The target is a rhodanese domain-containing protein from Roseobacteraceae.

Target sequence: MDIKEISDQFYIAPQITEADFALLRDKGIRSIICNRPDGEDAGQPRFQDLSNKAQKQGIEMRHIPVSGGIFNDESVAEFSNALNILPKPILAYCRTGMRSAALWSLAKAQDMPLSEILSATRNAGYDVKDVVRQATDRGKPTG

Starting minibinder sequence: SEAEKEEGFRRLVEEDPDMREFANFATPLLRAARRRRARERGEPVVEENTPPENLSPSQFFRAMKDLLEVIDEDEAEARQQ

Backbone model:
């Protein structure tokens, strides 16, 4: 499982499965946030099924799905609140981890400079600044 | 030219669903950063009402350039400290 620490006691990952719960317990993960709507891919574990398994292992799960790439204020506020109240460490996941990293960035941008946010996400493999720069300087994909 | 870059950006957003999702993330990121900076400077917060999903390609292009400026400013300030 490809788990990346973004900040102290906060991790992101791509889609998890039931097989991952032993590792998550070993890392001491107390809470999981799912940022992925059910039904995106065939064979995708349903949130409720994972949540039932997590509860039996003492792990709290929350569903804050992001659809169509829309990061509305309600979802950001719900995510920010979850970061404050859920037992730590917290793992957030979606299909690839990108939506979870984006929600974290938006929640932290209220209090944290972009330099710190983007350094944290870059160290976890999500180079937001480079994507923005390439998009504005070139206007099309590099071949 | 700037016009060529803007047109290329418009096509990229239209042709790449992942880039549309990124633009929807980048605009609220810019807005949150501006609110934080205004608060820290004791300046009025400017409200921006257009939902990111409703921005024109030209508005997205400008938002992306503005985001780079804020990132650069925050980085420069971090070095001064």
């Amino acid at each position: 499982m490809d788990i990346k620490e973004i900040s102290d006691q906060f991790y992101i990952a791509p889609q998890i499965t039931e097989a991952d719960f032993a590792l998550l317990r070993d890392k001491g993960i107390r809470s999981i946030i799912c940022n992925r709507p059910d039904g995106e891919d065939a064979g995708q574990p349903r949130f409720q099924d994972l949540s039932n398994k997590a509860q039996k292992q003492g792990i709290e799960m929350r569903h804050i799905p992001v659809s169509g790439g829309i990061f509305n204020d309600e979802s950001v506020a719900e995510f920010s609140n979850a970061l404050n109240i859920l037992p730590k460490p917290i793992l957030a996941y979606c299909r690839t981890g990108m939506r979870s990293a984006a929600l974290w960035s938006l929640a932290k941008a209220q209090d944290m400079p972009l330099s710190e946010i983007l350094s944290a996400t870059r160290n976890a493999g999500y180079d937001v600044k480079d994507v923005v720069r390439q998009a504005t300087d070139r206007g099309k994909p590099t071949g | 030219s700037e016009a060529e870059k803007e047109e290329g950006f418009r096509r990229l957003v239209e042709e790449d669903p992942d880039m549309r999702e990124f633009a929807n993330f980048a605009t609220p990121l810019l807005r949150a950063a501006r609110r934080r900076r205004a608060r820290e400077r004791g300046e009025p917060v400017v409200e921006e009402n257009t939902p990111p999903e409703n921005l024109s390609p030209s508005q997205f292009f400008r938002a992306m350039k503005d985001l780079l400026e804020v990132i650069d400013e925050d980085e420069a300030e971090a070095r001064q400290q």

All structures and binding outcomes described here are predicted by computer, not measured in a laboratory.

Problem: Round 1 changes binder Glu21 to Ala and Ala78 to Gly. Glu21, in helix 2, rests against target Gly68 and Gly69, while Ala78, in helix 3, only grazes target Ser115. How does this compare with the starting design, our template?

Solution: It ranks worse, so the template stays. Neither new residue keeps hold of the target, and binder Pro28 loses target Leu106. Lost packing or glycine's tendency to loosen a helix could be responsible.

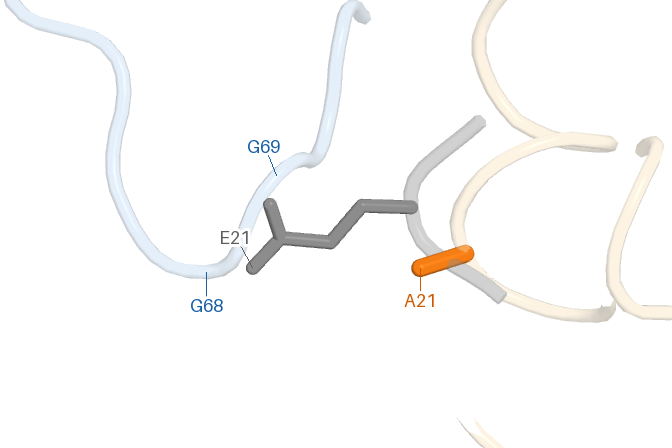
Glu21 to Ala beside target Gly68 and Gly69, with the old side chain gray, the new one orange and target residues blue. These views use one predicted model apiece and draw its polar contacts as dashes; a bond that most other predictions lack is treated as absent in the text.

Problem: Round 2 changes binder Met64 to Phe. This helix 3 methionine lies against target Val132 and Thr136. What does a ring do here?

Solution: Computed binding goes up, and Phe64 joins the template. It keeps both contacts and adds target Ala135. The broad, rigid ring probably covers this largely nonpolar face of a target helix more fully than flexible methionine does.

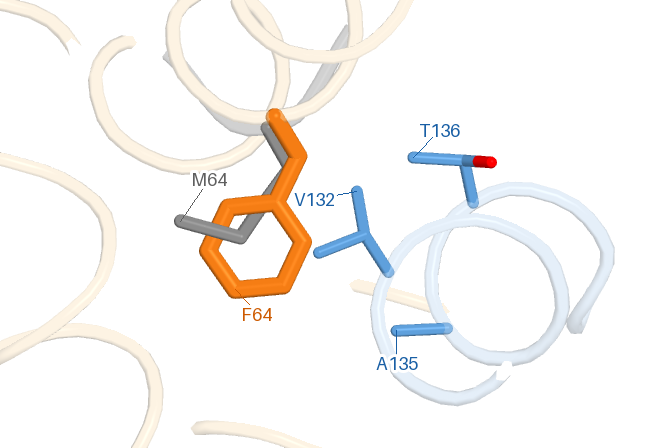
Met64 to Phe, with target Val132, Ala135 and Thr136.

Problem: Round 3 changes binder Arg31 to Tyr in helix 2. The arginine has no lasting contact with the target. What happens?

Solution: The design ranks far worse and is set aside. Tyrosine makes no lasting contact either, so the contacts do not explain the drop.

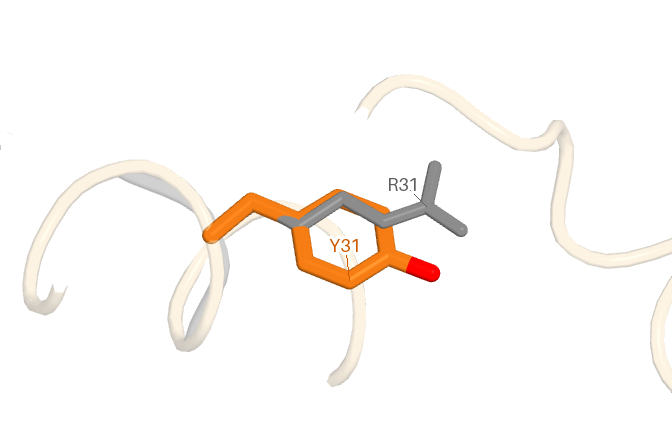
Arg31 to Tyr, with no target residue near enough to draw.

Problem: Round 4 combines binder Pro28 to Leu with Arg31 to Tyr, both in helix 2. Pro28 touches target Leu106, and Arg31 has no regular target partner. How does the pair fare?

Solution: It ranks better, and both edits enter the template alongside Phe64. Leu28 reaches target Phe71 as well as Leu106, while Tyr31 stays unengaged. Among other shifts, binder Glu21 gains target Phe71 and binder Phe25 gains target Met98.

Only Leu28 separates this design from round 3, so it accounts for the reversal. Leucine likely offers more hydrophobic surface and restores a helical backbone hydrogen bond that proline cannot donate. Whether Tyr31 helps or hinders beside it is unknown.

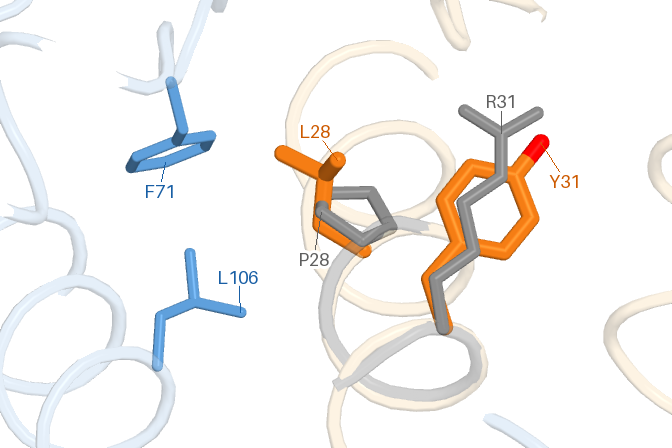
Pro28 to Leu and Arg31 to Tyr, with target Phe71 and Leu106.

Problem: Round 5 changes binder Met19 to Leu and Phe25 to Ile in helix 2. Met19 touches target Ala135, and Phe25 sits among target Phe71, Met98, Ala102, Ser105, Leu106 and Val128. What comes of these hydrophobic swaps?

Solution: Computed binding goes down sharply, and the template stands. Leu19 still meets Ala135, but Ile25 retains only target Phe71 and Ala102. Short, branched isoleucine probably underfills the pocket, although the edit at 19 may contribute.

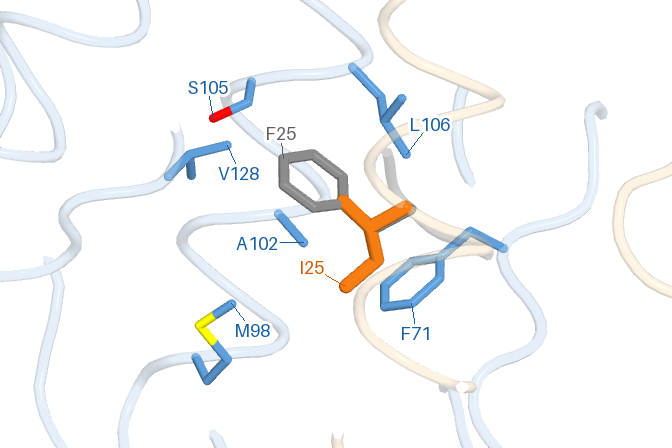
Phe25 to Ile among target Phe71, Met98, Ala102, Ser105, Leu106 and Val128.

Problem: Round 6 changes binder Ser58 to Ala, at a helix 3 position with no persistent target contact. Does the ranking move?

Solution: It stays about level, and the edit is not kept. Ala58 also finds no partner, and binder Ala32 loses target Ala109. Alanine generally favors helices, but no benefit shows here.

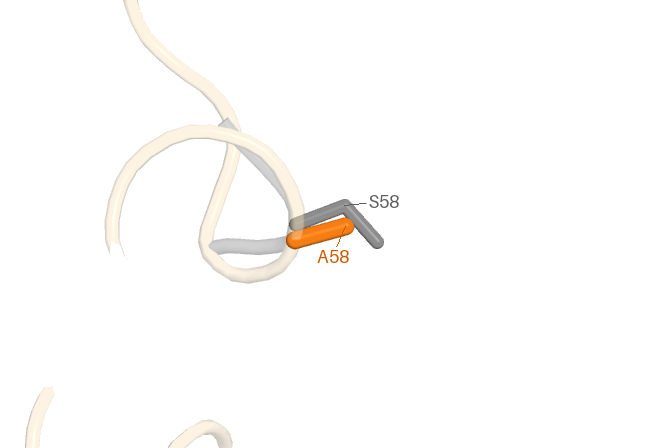
Ser58 to Ala, with no target residue close enough to show.

Problem: Round 7 changes binder Glu69 to Arg in helix 3. The glutamate holds nothing on the target. What does reversing its charge do?

Solution: Computed binding is essentially unchanged, so the template keeps Glu69. The arginine is also unengaged, which may explain the tolerance. Elsewhere, binder Glu4 gains target Gly139, and binder Ala32 loses target Ala109.

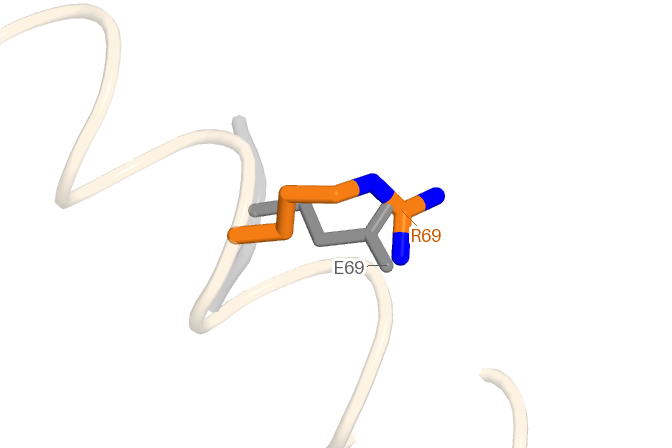
Glu69 to Arg, with no target residue within drawing range.

Problem: Round 8 changes binder Leu28 to Val and Leu29 to Trp in helix 2. Leu28 touches target Phe71 and Leu106, while Leu29 meets target Ser105, Leu106 and Leu114. What follows from shrinking one and enlarging the other?

Solution: The result ranks far worse and is dropped. Trp29 adds target Ile117, Leu118 and Val128, but Val28 loses Phe71. Further along, binder Ala32 and Arg39 lose their contacts with target Ala109, Gln110 and Asp111. The bulky tryptophan may prop the helix away, or valine may be too short. A side chain touching more residues does not guarantee a better design.

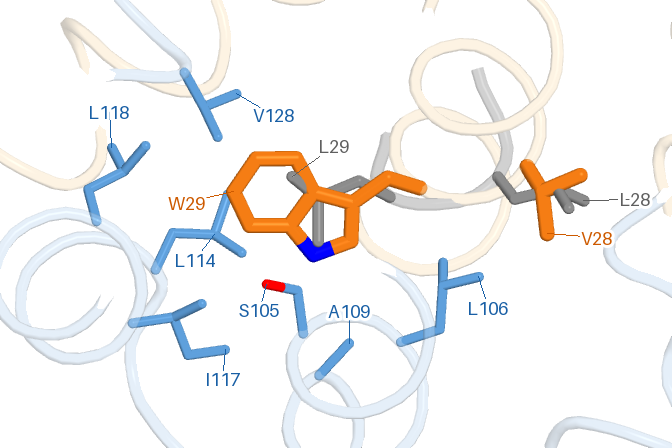
Leu28 to Val and Leu29 to Trp, with target Ser105, Leu106, Ala109, Leu114, Ile117, Leu118 and Val128.

Problem: Round 9 changes binder Glu21 to Gln and Leu68 to Ile. Glu21 now lies against target Gly69, Phe71 and Arg99, and Leu68, in helix 3, against target Val132 and Arg133. How do these similarly sized replacements compare?

Solution: They rank about even with the template, which stays. Both keep their partners, and binder Asn24 moves its hydrogen bond from the backbone of target Gly69 to that of Phe71. Together with round 1, this suggests that reach may matter more than charge at position 21.

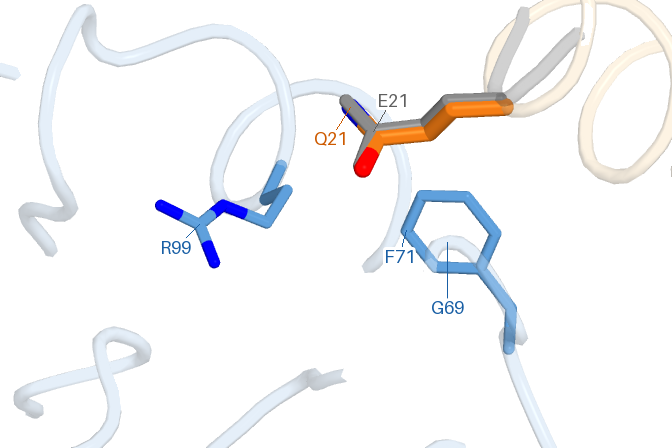
Glu21 to Gln, with target Gly69, Phe71 and Arg99.

Problem: Round 10 changes binder Phe60 to Lys in helix 3. The ring makes no sustained target contact. What is the effect of putting a charge there?

Solution: Little changes in computed binding, and Phe60 remains. Binder Arg39 loses its salt bridge to target Asp111, but Lys60 itself stays out of the interface, plausibly why so different a side chain is tolerated.

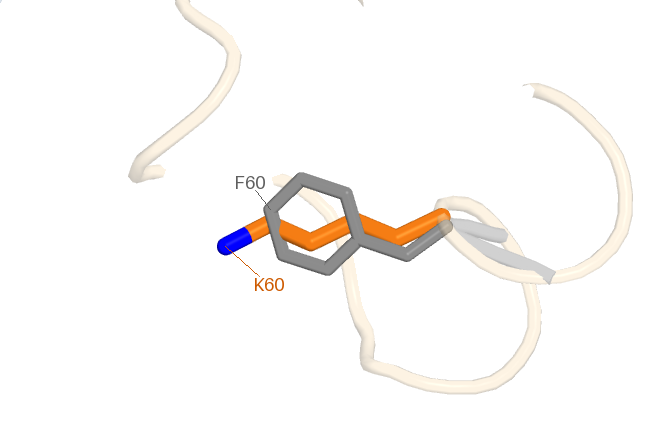
Phe60 to Lys, with no target residue near enough to appear.

Problem: Round 11 changes binder Glu4 to Asp and Phe22 to Leu. Glu4, in helix 1, has no stable target partner, while Phe22, in helix 2, covers target Met98, Val128, Val131 and Val132. Where does this design rank?

Solution: It roughly ties with the template and is not adopted. Asp4 remains free, and Leu22 keeps only Val131. The contacts leave it unclear why losing so much packing costs so little.

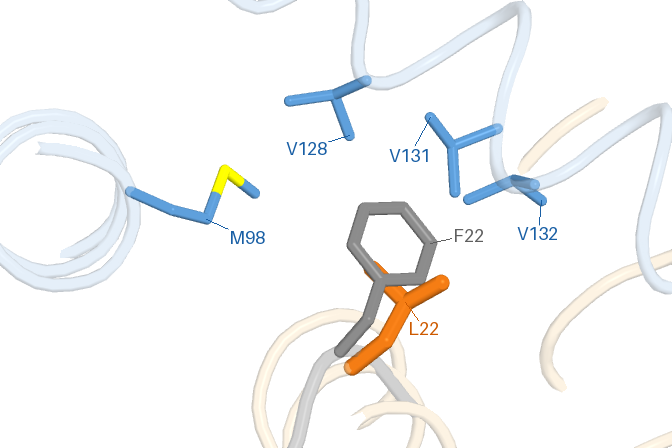
Phe22 to Leu, with target Met98, Val128, Val131 and Val132.

Problem: Round 12 changes binder Phe25 to Met and Ala33 to Leu in helix 2. Phe25 occupies the pocket between target Phe71 and Val128, and Ala33 just brushes target Leu114. How does computed binding respond?

Solution: It goes down steeply, and neither edit is kept. Met25 holds target Phe71, Ala102 and Leu106 but gives up Met98, Ser105 and Val128. Leu33 settles on Leu114, while binder Leu29 loses its target contacts. Both a poorly filled pocket and crowding by Leu33 are plausible causes.

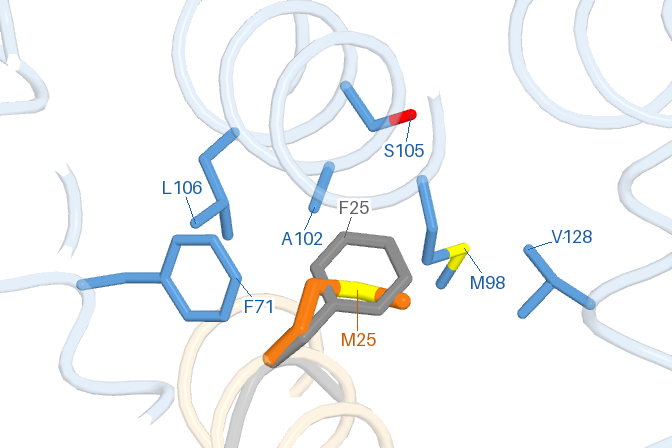
Phe25 to Met among target Phe71, Met98, Ala102, Ser105, Leu106 and Val128.

Problem: Round 13 pairs binder Phe25 to Met with Ile71 to Lys. Phe25 fills the same pocket, and Ile71, in helix 3, leans on target Leu114, Leu118 and Lys129. What does this combination do?

Solution: It ranks far worse, leaving the template in place. Met25 reaches only target Phe71, Ala102 and Val128. Binder Lys71 loses the isoleucine's packing and brings a positive charge near target Arg122. Repulsion probably compounds the loss of the ring, though their effects cannot be separated.

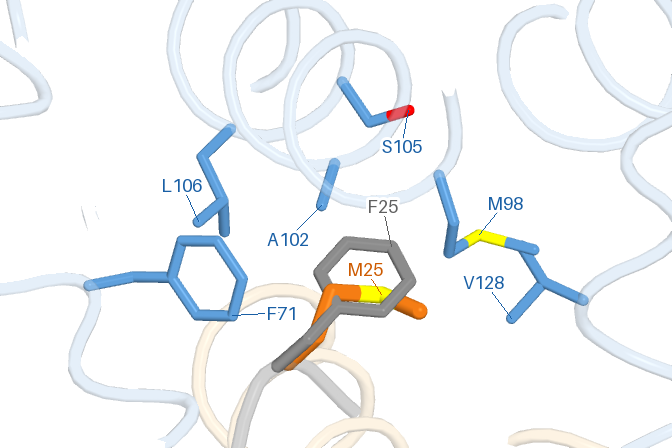
Phe25 to Met, with target Phe71, Met98, Ala102, Ser105, Leu106 and Val128.

Problem: Round 14 changes binder Phe9 to Trp and Arg36 to Lys. Phe9, in helix 1, touches target Ala135. Arg36, in helix 2, lies along the target loop from Gln110 to Pro113 and hydrogen-bonds to the backbone of Met112. What is the outcome?

Solution: Computed binding goes down, and both edits are discarded. Trp9 still touches Ala135, but binder Leu12 loses that contact, and binder Lys5 loses its salt bridge to target Asp137. Lys36 gives up Pro113 and the hydrogen bond. The cost may come from the larger ring disturbing helix 1, a looser hold on the loop, or both.

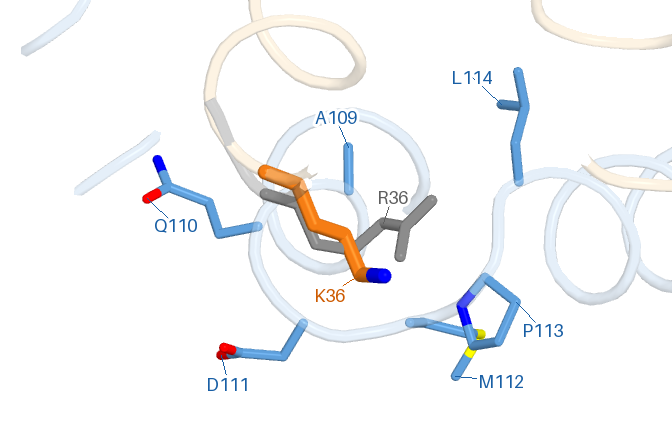
Arg36 to Lys beside target Ala109 through Leu114.

Problem: Round 15 changes binder Arg36 to Gln alone, replacing the residue that lines that loop and bonds to target Met112. How does a neutral side chain do?

Solution: It ranks much the same, and the template retains arginine. Gln36 loses the loop packing but keeps the hydrogen bond to the Met112 backbone. That bond may matter more than positive charge, which would also fit round 14.

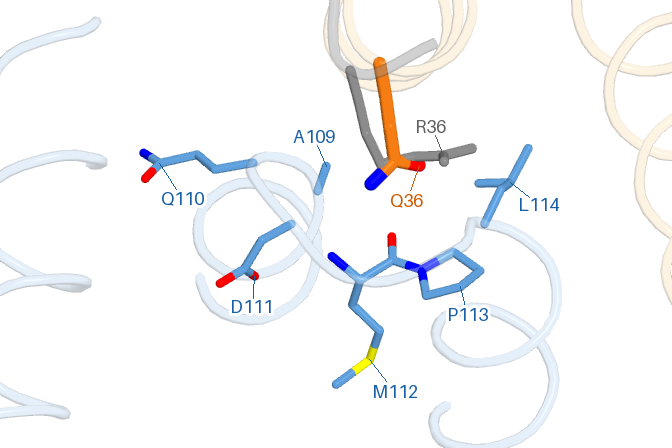
Arg36 to Gln beside target Ala109 through Leu114.

Problem: Round 16 changes binder Arg39 to Phe in helix 2. The arginine hydrogen-bonds to the backbone of target Gln110 and forms a salt bridge with target Asp111. What happens with a nonpolar ring instead?

Solution: Computed binding holds roughly steady, and the template is unchanged. Phe39 has no lasting target contact, and binder Arg36 loses its bond to Met112, but binder Asp74 gains hydrogen bonds to target Ser115. These may compensate, or the lost polar links may contribute little.

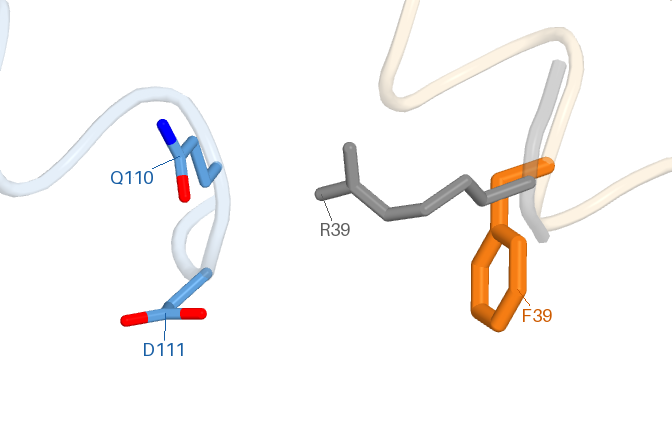
Arg39 to Phe, with target Gln110 and Asp111.

The best design overall is the template from round 4. It carries Pro28 to Leu, Arg31 to Tyr and Met64 to Phe, ranks far better than the start, and has a confidently predicted interface.

Final sequence: SEAEKEEGFRRLVEEDPDMREFANFATLLLYAARRRRARERGEPVVEENTPPENLSPSQFFRAFKDLLEVIDEDEAEARQQ

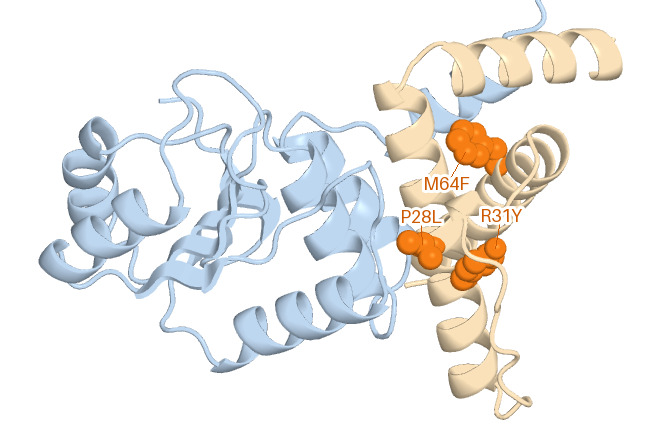
The final complex, with the target pale blue, the binder pale orange and side chains that differ from the start as orange spheres.

Against this target, the predictions favor a closely fitted hydrophobic face on binder helices 2 and 3. The clearest support is for leucine at 28, against target Phe71 and Leu106, and phenylalanine at 64, across target Val132, Ala135 and Thr136. Paired edits also suggest keeping an aromatic ring at 25 in the pocket around target Ala102, leucine at 29, and a nonpolar residue at 71 beside target Leu114 and Leu118.

At the rim, the predictions accept glutamate or glutamine at binder position 21, and arginine or glutamine at 36, both able to bond to the target backbone. Binder positions 22, 39, 58, 60 and 69 tolerate the replacements tried, without gain. The changes to avoid, mostly inferred from paired edits, are shrinking 21, 25 or 28, adding bulk at 29 or 33, and placing a positive charge at 71 near target Arg122. Tyr31 without Leu28 is also strongly disfavored, so even a position with no target contact needs checking.